Client: A phenylalanine sits in a target loop, just after a cysteine and close to a second phenylalanine. The target is a DUF6438 domain-containing protein from Mucilaginibacter, possibly just one domain of it.

Its sequence is: MKYCLMFFTTLIFLAACDKQSRRNNEITKIEIATTGCFGFCQPTVVSVDSSLTYRYWGEKPYFLSSTDSGKNKKLIGYYSAKISQAYWDTLNMKLENINYKRLDTMYNYTVDDESLEVFIHYGHEVKRIRAQSGSLPNGVGEAFYYIIKSYKVVKPAPTKDTFIFESKLKPFPGSDVRDIRFPPPTKKEKED

The starting 63-residue minibinder is: MEELISILERIKDSAEAGDEDKFYDALAELRENYPGVYAAVHRNAGPGFLEYMKALIRHYRNL

The predicted pose of the binder on its target:
């Protein structure tokens, strides 16, 4: 009688331990690219993977904010680092909390904001999301921008290496040649 | 015309100074009141924007 009770108790504890260990590291790579915008938005790409390799690229925005200094200075060029396992787990949790697998692949109803392209690799799948920043649901935008701004926490080092990213977003989508047309100075009419 | 030139000068000057709040406030005012001019200004975002704004303001001053 005593040995049967001890045997069942031991099996329950083993099952609990096995269940806990299966829940980590489903995501193998995260890449988020942003474009510049008309104004002060910075084109960036952040890439981080389960090997704990952090890669970052940034370009000069059209305009530099007067507050872009010290701890707020934008990173321009290529940067890299190794991150901790704990930080990788944090990034995974941010995406898991927004249920990334069930997100739409397109969020593009706003204008005059920056564009994003997101790649989330998990198992043999890739979740790809294209968005305007203002079109992202609450919580989703917070998670993506946590990752986009992660360079402020990771503090990667500059590198001479150049990286090939998955995203093909142009840093500044549009013409390299200015359109020098001068429109009529027509004021919008008010309705009576 | 004085109103439009004032808005455009504020956009140009705030972009030069890096004053984000003034830039987006003036840009919103342009979009709301002069949508055709806003479209042209927006289309010319990028390298040479400040030179375009100077030329645009000069053009309107000479009308």
């Amino acid at each position: 009688m005593k040995y049967c009770l001890m045997f069942f108790t031991t099996l329950i504890f083993l099952a609990a331990c096995d269940k806990q260990s299966r829940r980590n590291n489903e995501i193998t790579k995260i890449e988020i690219a942003t474009t510049g915008c008309f104004g002060f938005c910075q084109p960036t790409v952040v890439s981080v993977d389960s090997s704990l390799t952090y890669r970052y690229w940034g370009e000069k925005p059209y305009f530099l904010s007067s507050t872009d200094s010290g701890k707020n200075k934008k990173l321009i060029g290529y940067y890299s680092a190794k991150i901790s396992q704990a930080y990788w787990d944090t990034l995974n949790m941010k995406l898991e909390n927004i249920n990334y697998k069930r997100l739409d692949t397109m969020y593009n109803y706003t204008v005059d904001d920056e564009s994003l392209e997101v790649f989330i690799h998990y198992g043999h799948e890739v979740k790809r999301i294209r968005a305007q920043s203002g079109s992202l649901p609450n919580g989703v935008g917070e998670a993506f921008y946590y990752i986009i701004k992660s360079y402020k926490v990771v503090k990667p080092a500059p590198t001479k290496d150049t990286f090939i990213f998955e995203s093909k977003l142009k840093p500044f989508p549009g013409s390299d040649v200015r359109d020098i047309r001068f429109p009529p100075p027509t004021k919008k009419e008010k309705e009576d | 015309m004085e109103e439009l030139i004032s808005i455009l000068e504020r956009i140009k000057d705030s972009a030069e100074a890096g004053d984000e709040d003034k830039f987006y406030d003036a840009l919103a005012e342009l979009r709301e009141n002069y949508p055709g001019v806003y479209a042209a200004v927006h289309r010319n975002a990028g390298p040479g924007f400040l030179e375009y704004m100077k030329a645009l303001i000069r053009h309107y001053r000479n009308l």

Consultant: That is the target's Phe38. The binder also meets target loops around Phe63, Asp112 and Pro185. All structures and outcomes here are computed from models of the interface, not measured. Each trial mutates the template, meaning the best binder so far.

Client: The first trial changes glycine 46 to aspartate, in a binder loop that grazes target Tyr62. Does that raise, lower or preserve binding?

Consultant: It lowers predicted binding sharply. The model cannot place the binder reliably, so no contacts explain the loss.

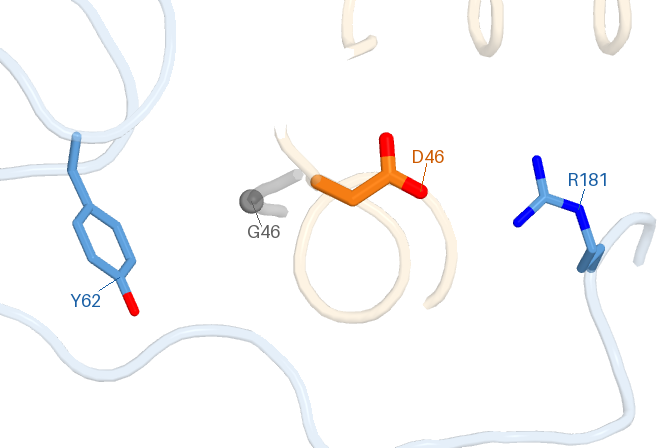
Glycine 46 to aspartate near target Tyr62 and Arg181, with the old side chain gray, the new one orange and target residues blue. Dashes in these pictures mark polar contacts in a single prediction; the discussion ignores those that don't recur across predictions.

Client: Take glutamate 20 to valine with leucine 56 to valine. The glutamate rests on target Phe40 and Ser65, the leucine on Phe182. Is this neutral?

Consultant: No, it's predicted to be detrimental. The valines keep the phenylalanine contacts, but the one with Ser65 goes. Shorter side chains may fit less closely, though either mutation could be responsible.

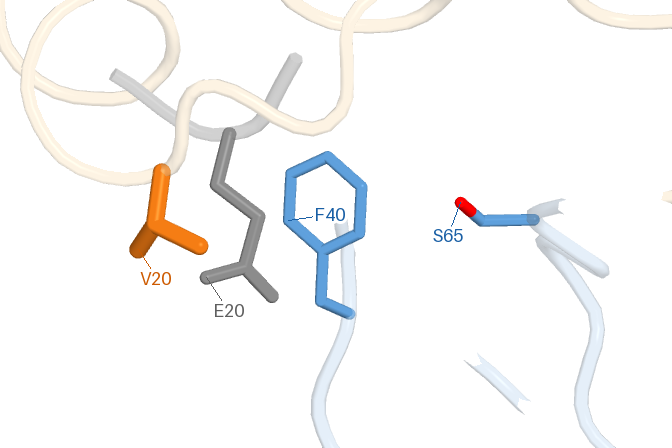
Glutamate 20 to valine, with target Phe40 and Ser65.

Client: Binder Glu3 forms a salt bridge with target Lys187, and Ala15 touches target Phe63. What do glutamate 3 to leucine and alanine 15 to serine do?

Consultant: They greatly weaken modelled binding, leaving no dependable pose. Losing a charge pair or putting a hydroxyl against an aromatic ring might hurt, but the effects can't be separated.

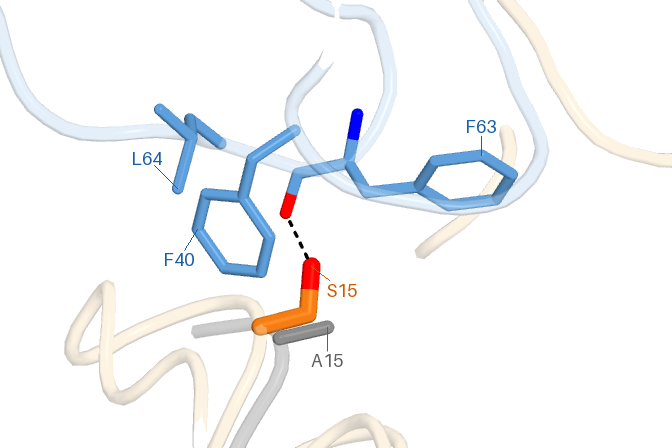
Alanine 15 to serine, with target Phe40, Phe63 and Leu64.

Client: Leucine 27, in the binder's second helix, lies against target Phe38. Does leucine 27 to glutamine raise, lower or preserve binding?

Consultant: It raises predicted binding, and this becomes the template. Glutamine still touches Phe38 and adds a hydrogen bond to its backbone, probably suiting a loop that exposes polar atoms beside a greasy ring. Binder Glu20 also gains a hydrogen bond to target Ser65, although the binder's links to target Asp179 loosen.

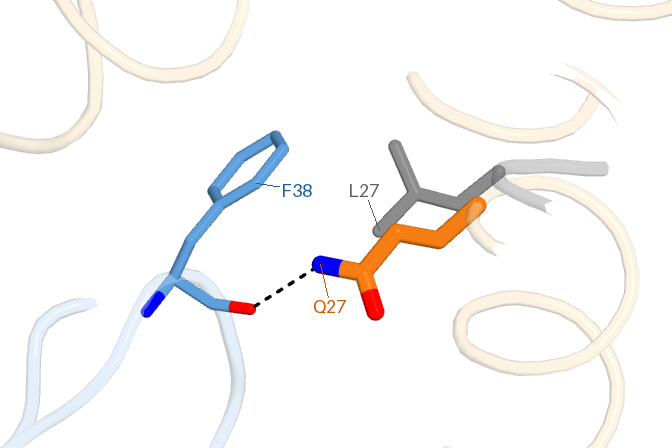
Leucine 27 to glutamine, with target Phe38.

Client: On this template, glycine 46 still only brushes target Tyr62. Is glycine 46 to aspartate neutral here?

Consultant: No, the prediction is strongly detrimental. Aspartate makes no firm contact. Binder Ala45 gains a backbone hydrogen bond to Tyr62, but Gln27 loses its bond to target Phe38. The binder seems to settle differently in this setting.

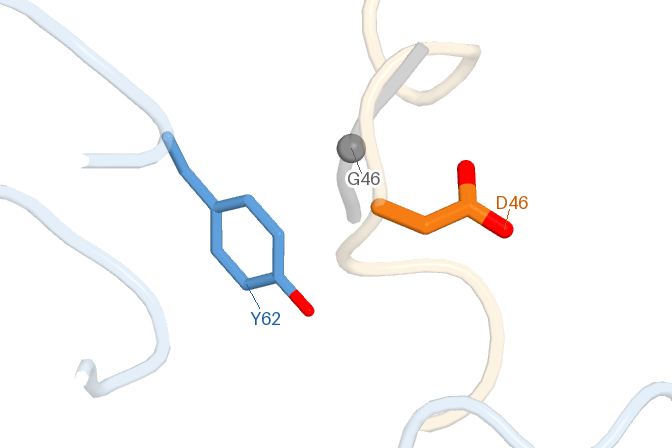
Glycine 46 to aspartate, with target Tyr62.

Client: What about asparagine 33 to lysine with glycine 46 to serine? The asparagine touches target Lys187 and bonds backbone to backbone with Lys188; the glycine skims Tyr62.

Consultant: Expected binding weakens a great deal. Serine hydrogen-bonds to the backbone of target Ser175, but the new lysine keeps only the Lys188 bond, and binder Gln27 loses its hydrogen bond. A positive charge beside the target's lysines may be unfavorable, though the serine could also contribute.

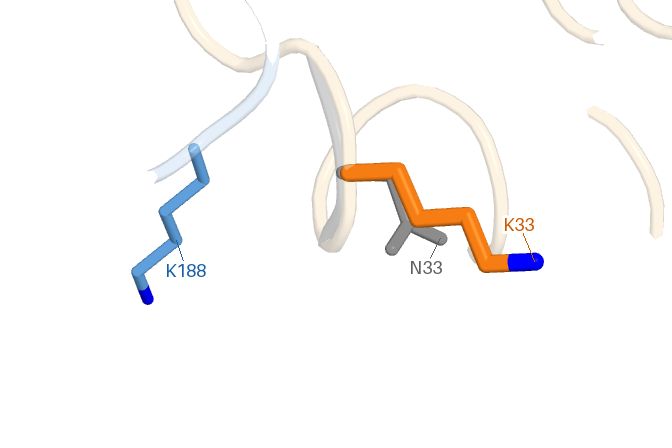
Asparagine 33 to lysine near target Lys188, with the old binder laid onto the new pose.

Client: Binder Tyr34 lies along target Thr186 and Lys187, and binder Val37 meets Pro183. Do tyrosine 34 to methionine and valine 37 to isoleucine raise, lower or preserve binding?

Consultant: They lower it substantially in the model. Both keep their partners, but binder Asn33 loses its backbone bond to Lys188. Perhaps this stretch needs a flat ring or a snug valine; the contacts don't say which.

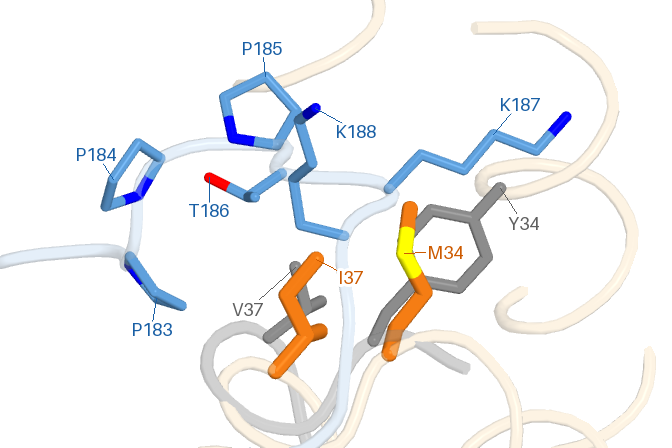
Tyrosine 34 to methionine and valine 37 to isoleucine, with target Pro183 through Lys188.

Client: Asparagine 44, in the third helix, now hardly reaches target Ile180. Is asparagine 44 to leucine neutral?

Consultant: No, it's computed to be detrimental. Leucine does settle against Ile180, but binder Ala45 trades target Tyr62 for Cys37, and Asn33 leaves target Lys187. The new hydrophobic contact may cost a better fit elsewhere.

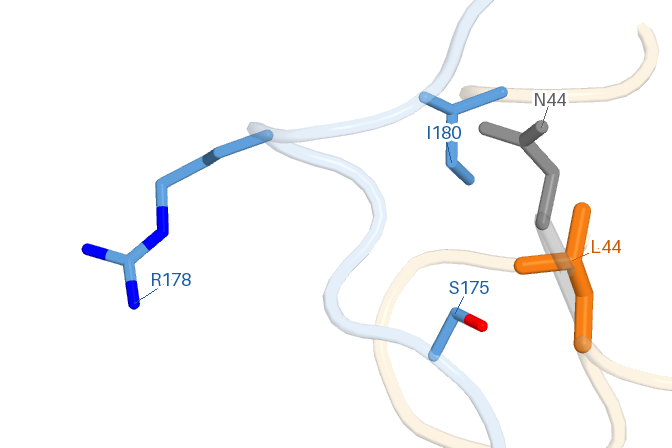
Asparagine 44 to leucine, with target Ser175, Arg178 and Ile180.

Client: Binder Val41 sits against target Phe38. What does valine 41 to tryptophan do?

Consultant: It weakens predicted binding severely. Tryptophan touches Phe38, but binder Gln27 loses that residue altogether and Tyr24 leaves target Gly39. The bulky ring probably crowds the pocket around Phe38.

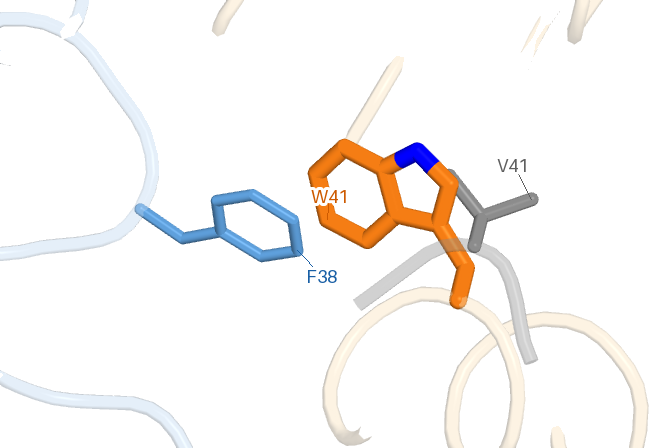
Valine 41 to tryptophan, with target Phe38.

Client: Next come tyrosine 24 to glutamine and glutamate 32 to arginine. The tyrosine covers target Gly39 and Phe40 and hydrogen-bonds to Phe40's backbone; the glutamate grazes Lys188. Is binding raised, lowered or preserved?

Consultant: Lowered, by prediction. Gln24 holds no lasting contact, Arg32 stays marginal, and binder Glu20 and Gln27 lose their hydrogen bonds. The missing ring is the likelier cause, though it isn't isolated.

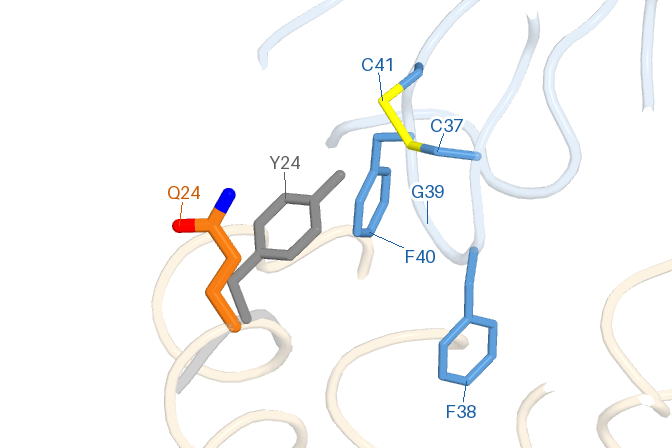
Tyrosine 24 to glutamine, with target Cys37 through Cys41.

Client: Consider glutamine 27 to phenylalanine, asparagine 33 to glutamate and alanine 45 to tryptophan. Gln27 bonds to target Phe38, Asn33 meets Lys187 and Lys188, and Ala45 touches Phe38 and Tyr62. Is the set neutral?

Consultant: No, it's modelled as detrimental. Glutamate forms a salt bridge with Lys187, and tryptophan spreads onto target Gly39 and Phe63, bonding to Cys37's backbone. But phenylalanine cannot make glutamine's hydrogen bond. That loss, or tryptophan's bulk, may outweigh the gains.

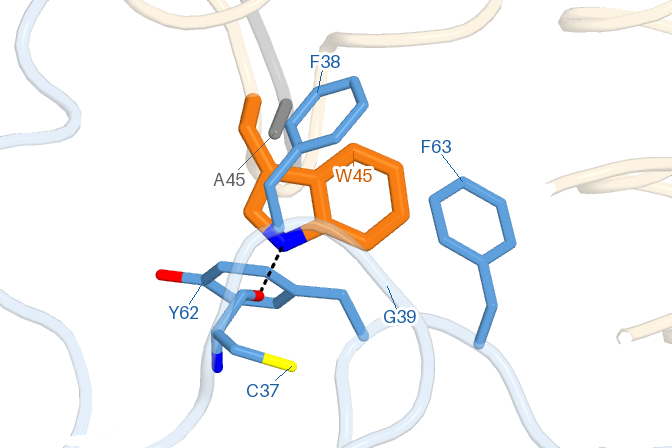
Alanine 45 to tryptophan, with target Cys37, Phe38, Gly39, Tyr62 and Phe63.

Client: What do phenylalanine 23 to leucine and tyrosine 60 to methionine do? The phenylalanine spans target Phe38, Gly39, Phe40 and Phe63; the tyrosine touches Pro185 and bonds to Pro183's backbone.

Consultant: They weaken expected binding heavily. Leucine reaches only Phe40 and Phe63, and binder Tyr24 comes off that loop. Methionine touches both prolines without the hydrogen bond. Either aromatic side chain could be the important loss.

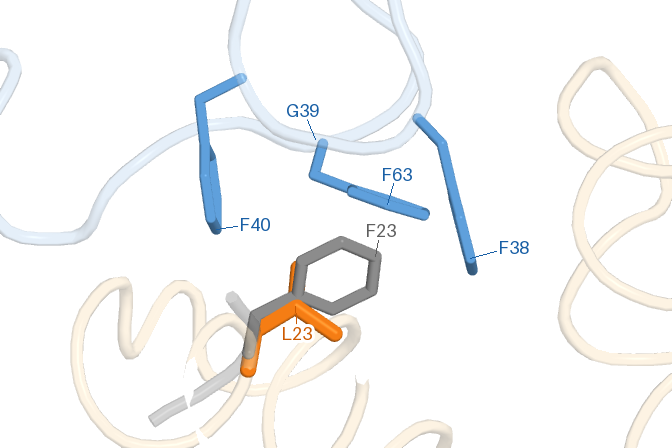
Phenylalanine 23 to leucine, with target Phe38, Gly39, Phe40 and Phe63.

Client: Binder Gly18 hydrogen-bonds through its backbone to target Ser66, and Tyr34 rests on Thr186 and Lys187. Do glycine 18 to serine and tyrosine 34 to tryptophan raise, lower or preserve binding?

Consultant: They lower it in the prediction. Tryptophan keeps those contacts and adds a hydrogen bond to target Pro185's backbone. Serine bonds to target Leu64's backbone instead of Ser66. Glycine may allow a closer approach, but the blame is uncertain.

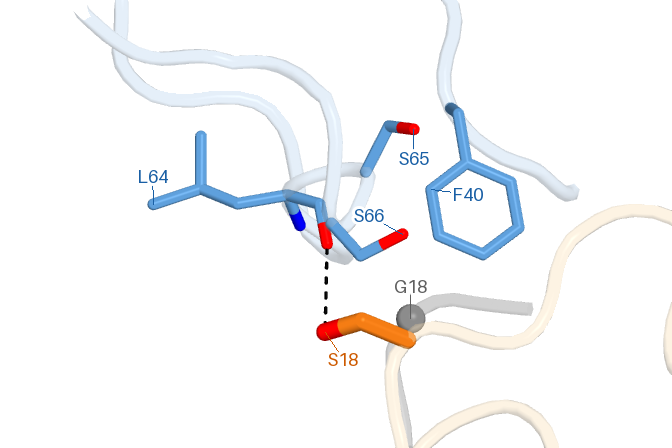
Glycine 18 to serine, with target Phe40, Leu64, Ser65 and Ser66.

Client: Is glutamate 3 to phenylalanine with alanine 45 to phenylalanine neutral? The glutamate pairs with target Lys187, and the alanine touches Phe38 and Tyr62.

Consultant: No, it's predicted to be beneficial, and both mutations enter the template. Phe3 scarcely meets Lys187, while Phe45 nestles among target Phe38, Gly39, Tyr62 and Phe63. Binder Pro47 and Leu50 join in, though Phe23 leaves Phe63. Filling this aromatic hollow plausibly drives the gain, but neither mutation is tested alone.

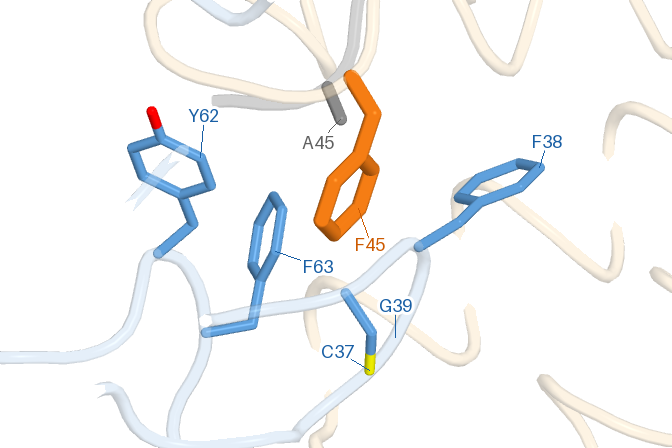
Alanine 45 to phenylalanine, with target Cys37, Phe38, Gly39, Tyr62 and Phe63.

Client: What about alanine 15 to glutamine, where the binder touches target Phe63, with phenylalanine 45 to leucine in that hollow?

Consultant: Computed binding weakens drastically, and no trustworthy pose emerges. Glutamine may be too large or polar beside Phe63, or leucine may underfill the hollow.

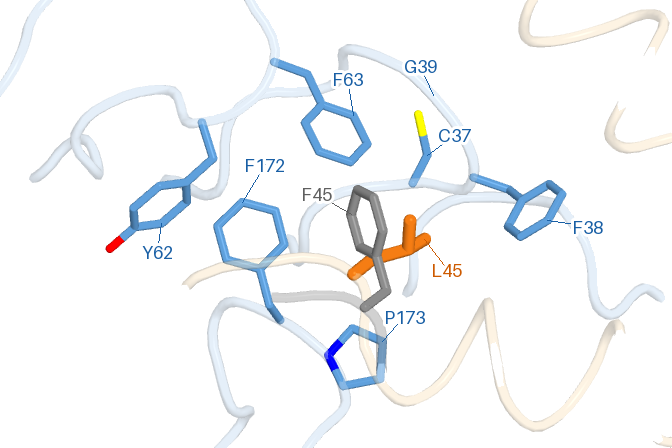
Phenylalanine 45 to leucine, with target Phe38, Tyr62, Phe63 and their neighbors.

Client: Take asparagine 33 to aspartate, histidine 42 to arginine and glycine 46 to aspartate. Asn33 bonds to target Lys188's backbone, His42 touches Phe38 and hydrogen-bonds to Asp112, and Gly46 skims Tyr62. Is binding raised, lowered or preserved?

Consultant: Raised, in the model, and all three are kept. Arginine stays on Phe38 and forms a salt bridge with Asp112. Asp33 keeps its backbone bond and touches Lys187. Matching charges probably helps, though no mutation earns sole credit. Asp46 makes only glancing contacts, and these don't explain why it is tolerated here after its earlier losses.

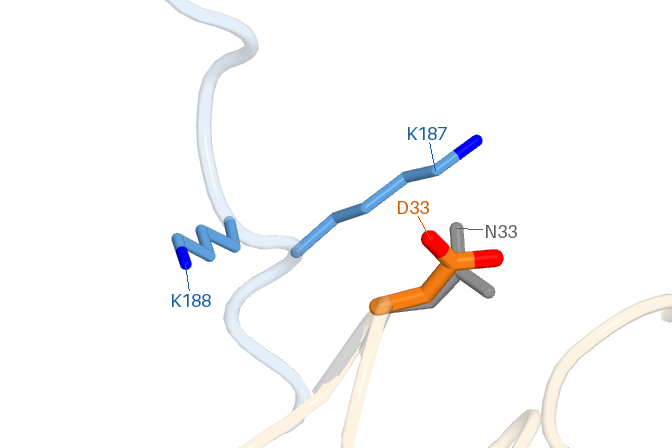
Asparagine 33 to aspartate, with target Lys187 and Lys188.

Client: Which design is best overall?

Consultant: That one, with a confidently modelled interface and far better predicted binding than the start. It carries Phe3, Gln27, Asp33, Arg42, Phe45 and Asp46.

Its sequence is: MEFLISILERIKDSAEAGDEDKFYDAQAELREDYPGVYAAVRRNFDPGFLEYMKALIRHYRNL

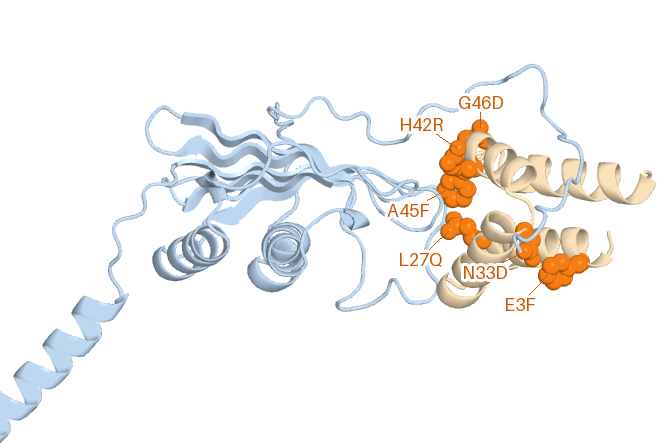
The final complex, with the target pale blue, the binder pale orange and side chains that differ from the start as orange spheres.

Client: So what does this target want from a binder?

Consultant: The predictions favor enclosing target Phe38 and its loop with aromatic rings at binder positions 23, 24 and 45, a compact valine at 41, and a glutamine at 27 that bonds to the backbone. They lean toward arginine at 42 opposite target Asp112, and aspartate at 33 beside target Lys187. Binder Tyr34, Val37, Leu56 and Tyr60 line the target's Phe182 to Lys187 stretch, while small Ala15 and Gly18 fit against its Phe63 to Ser66 loop. These seem worth keeping, though they are only changed in combination.

The models disfavor tryptophan at binder position 41 and leucine at 44, and suggest avoiding polar side chains at 15 or lysine at 33. Aspartate at 46 depends on its setting. Above all, they warn against adding a contact at the expense of the fit around target Phe38.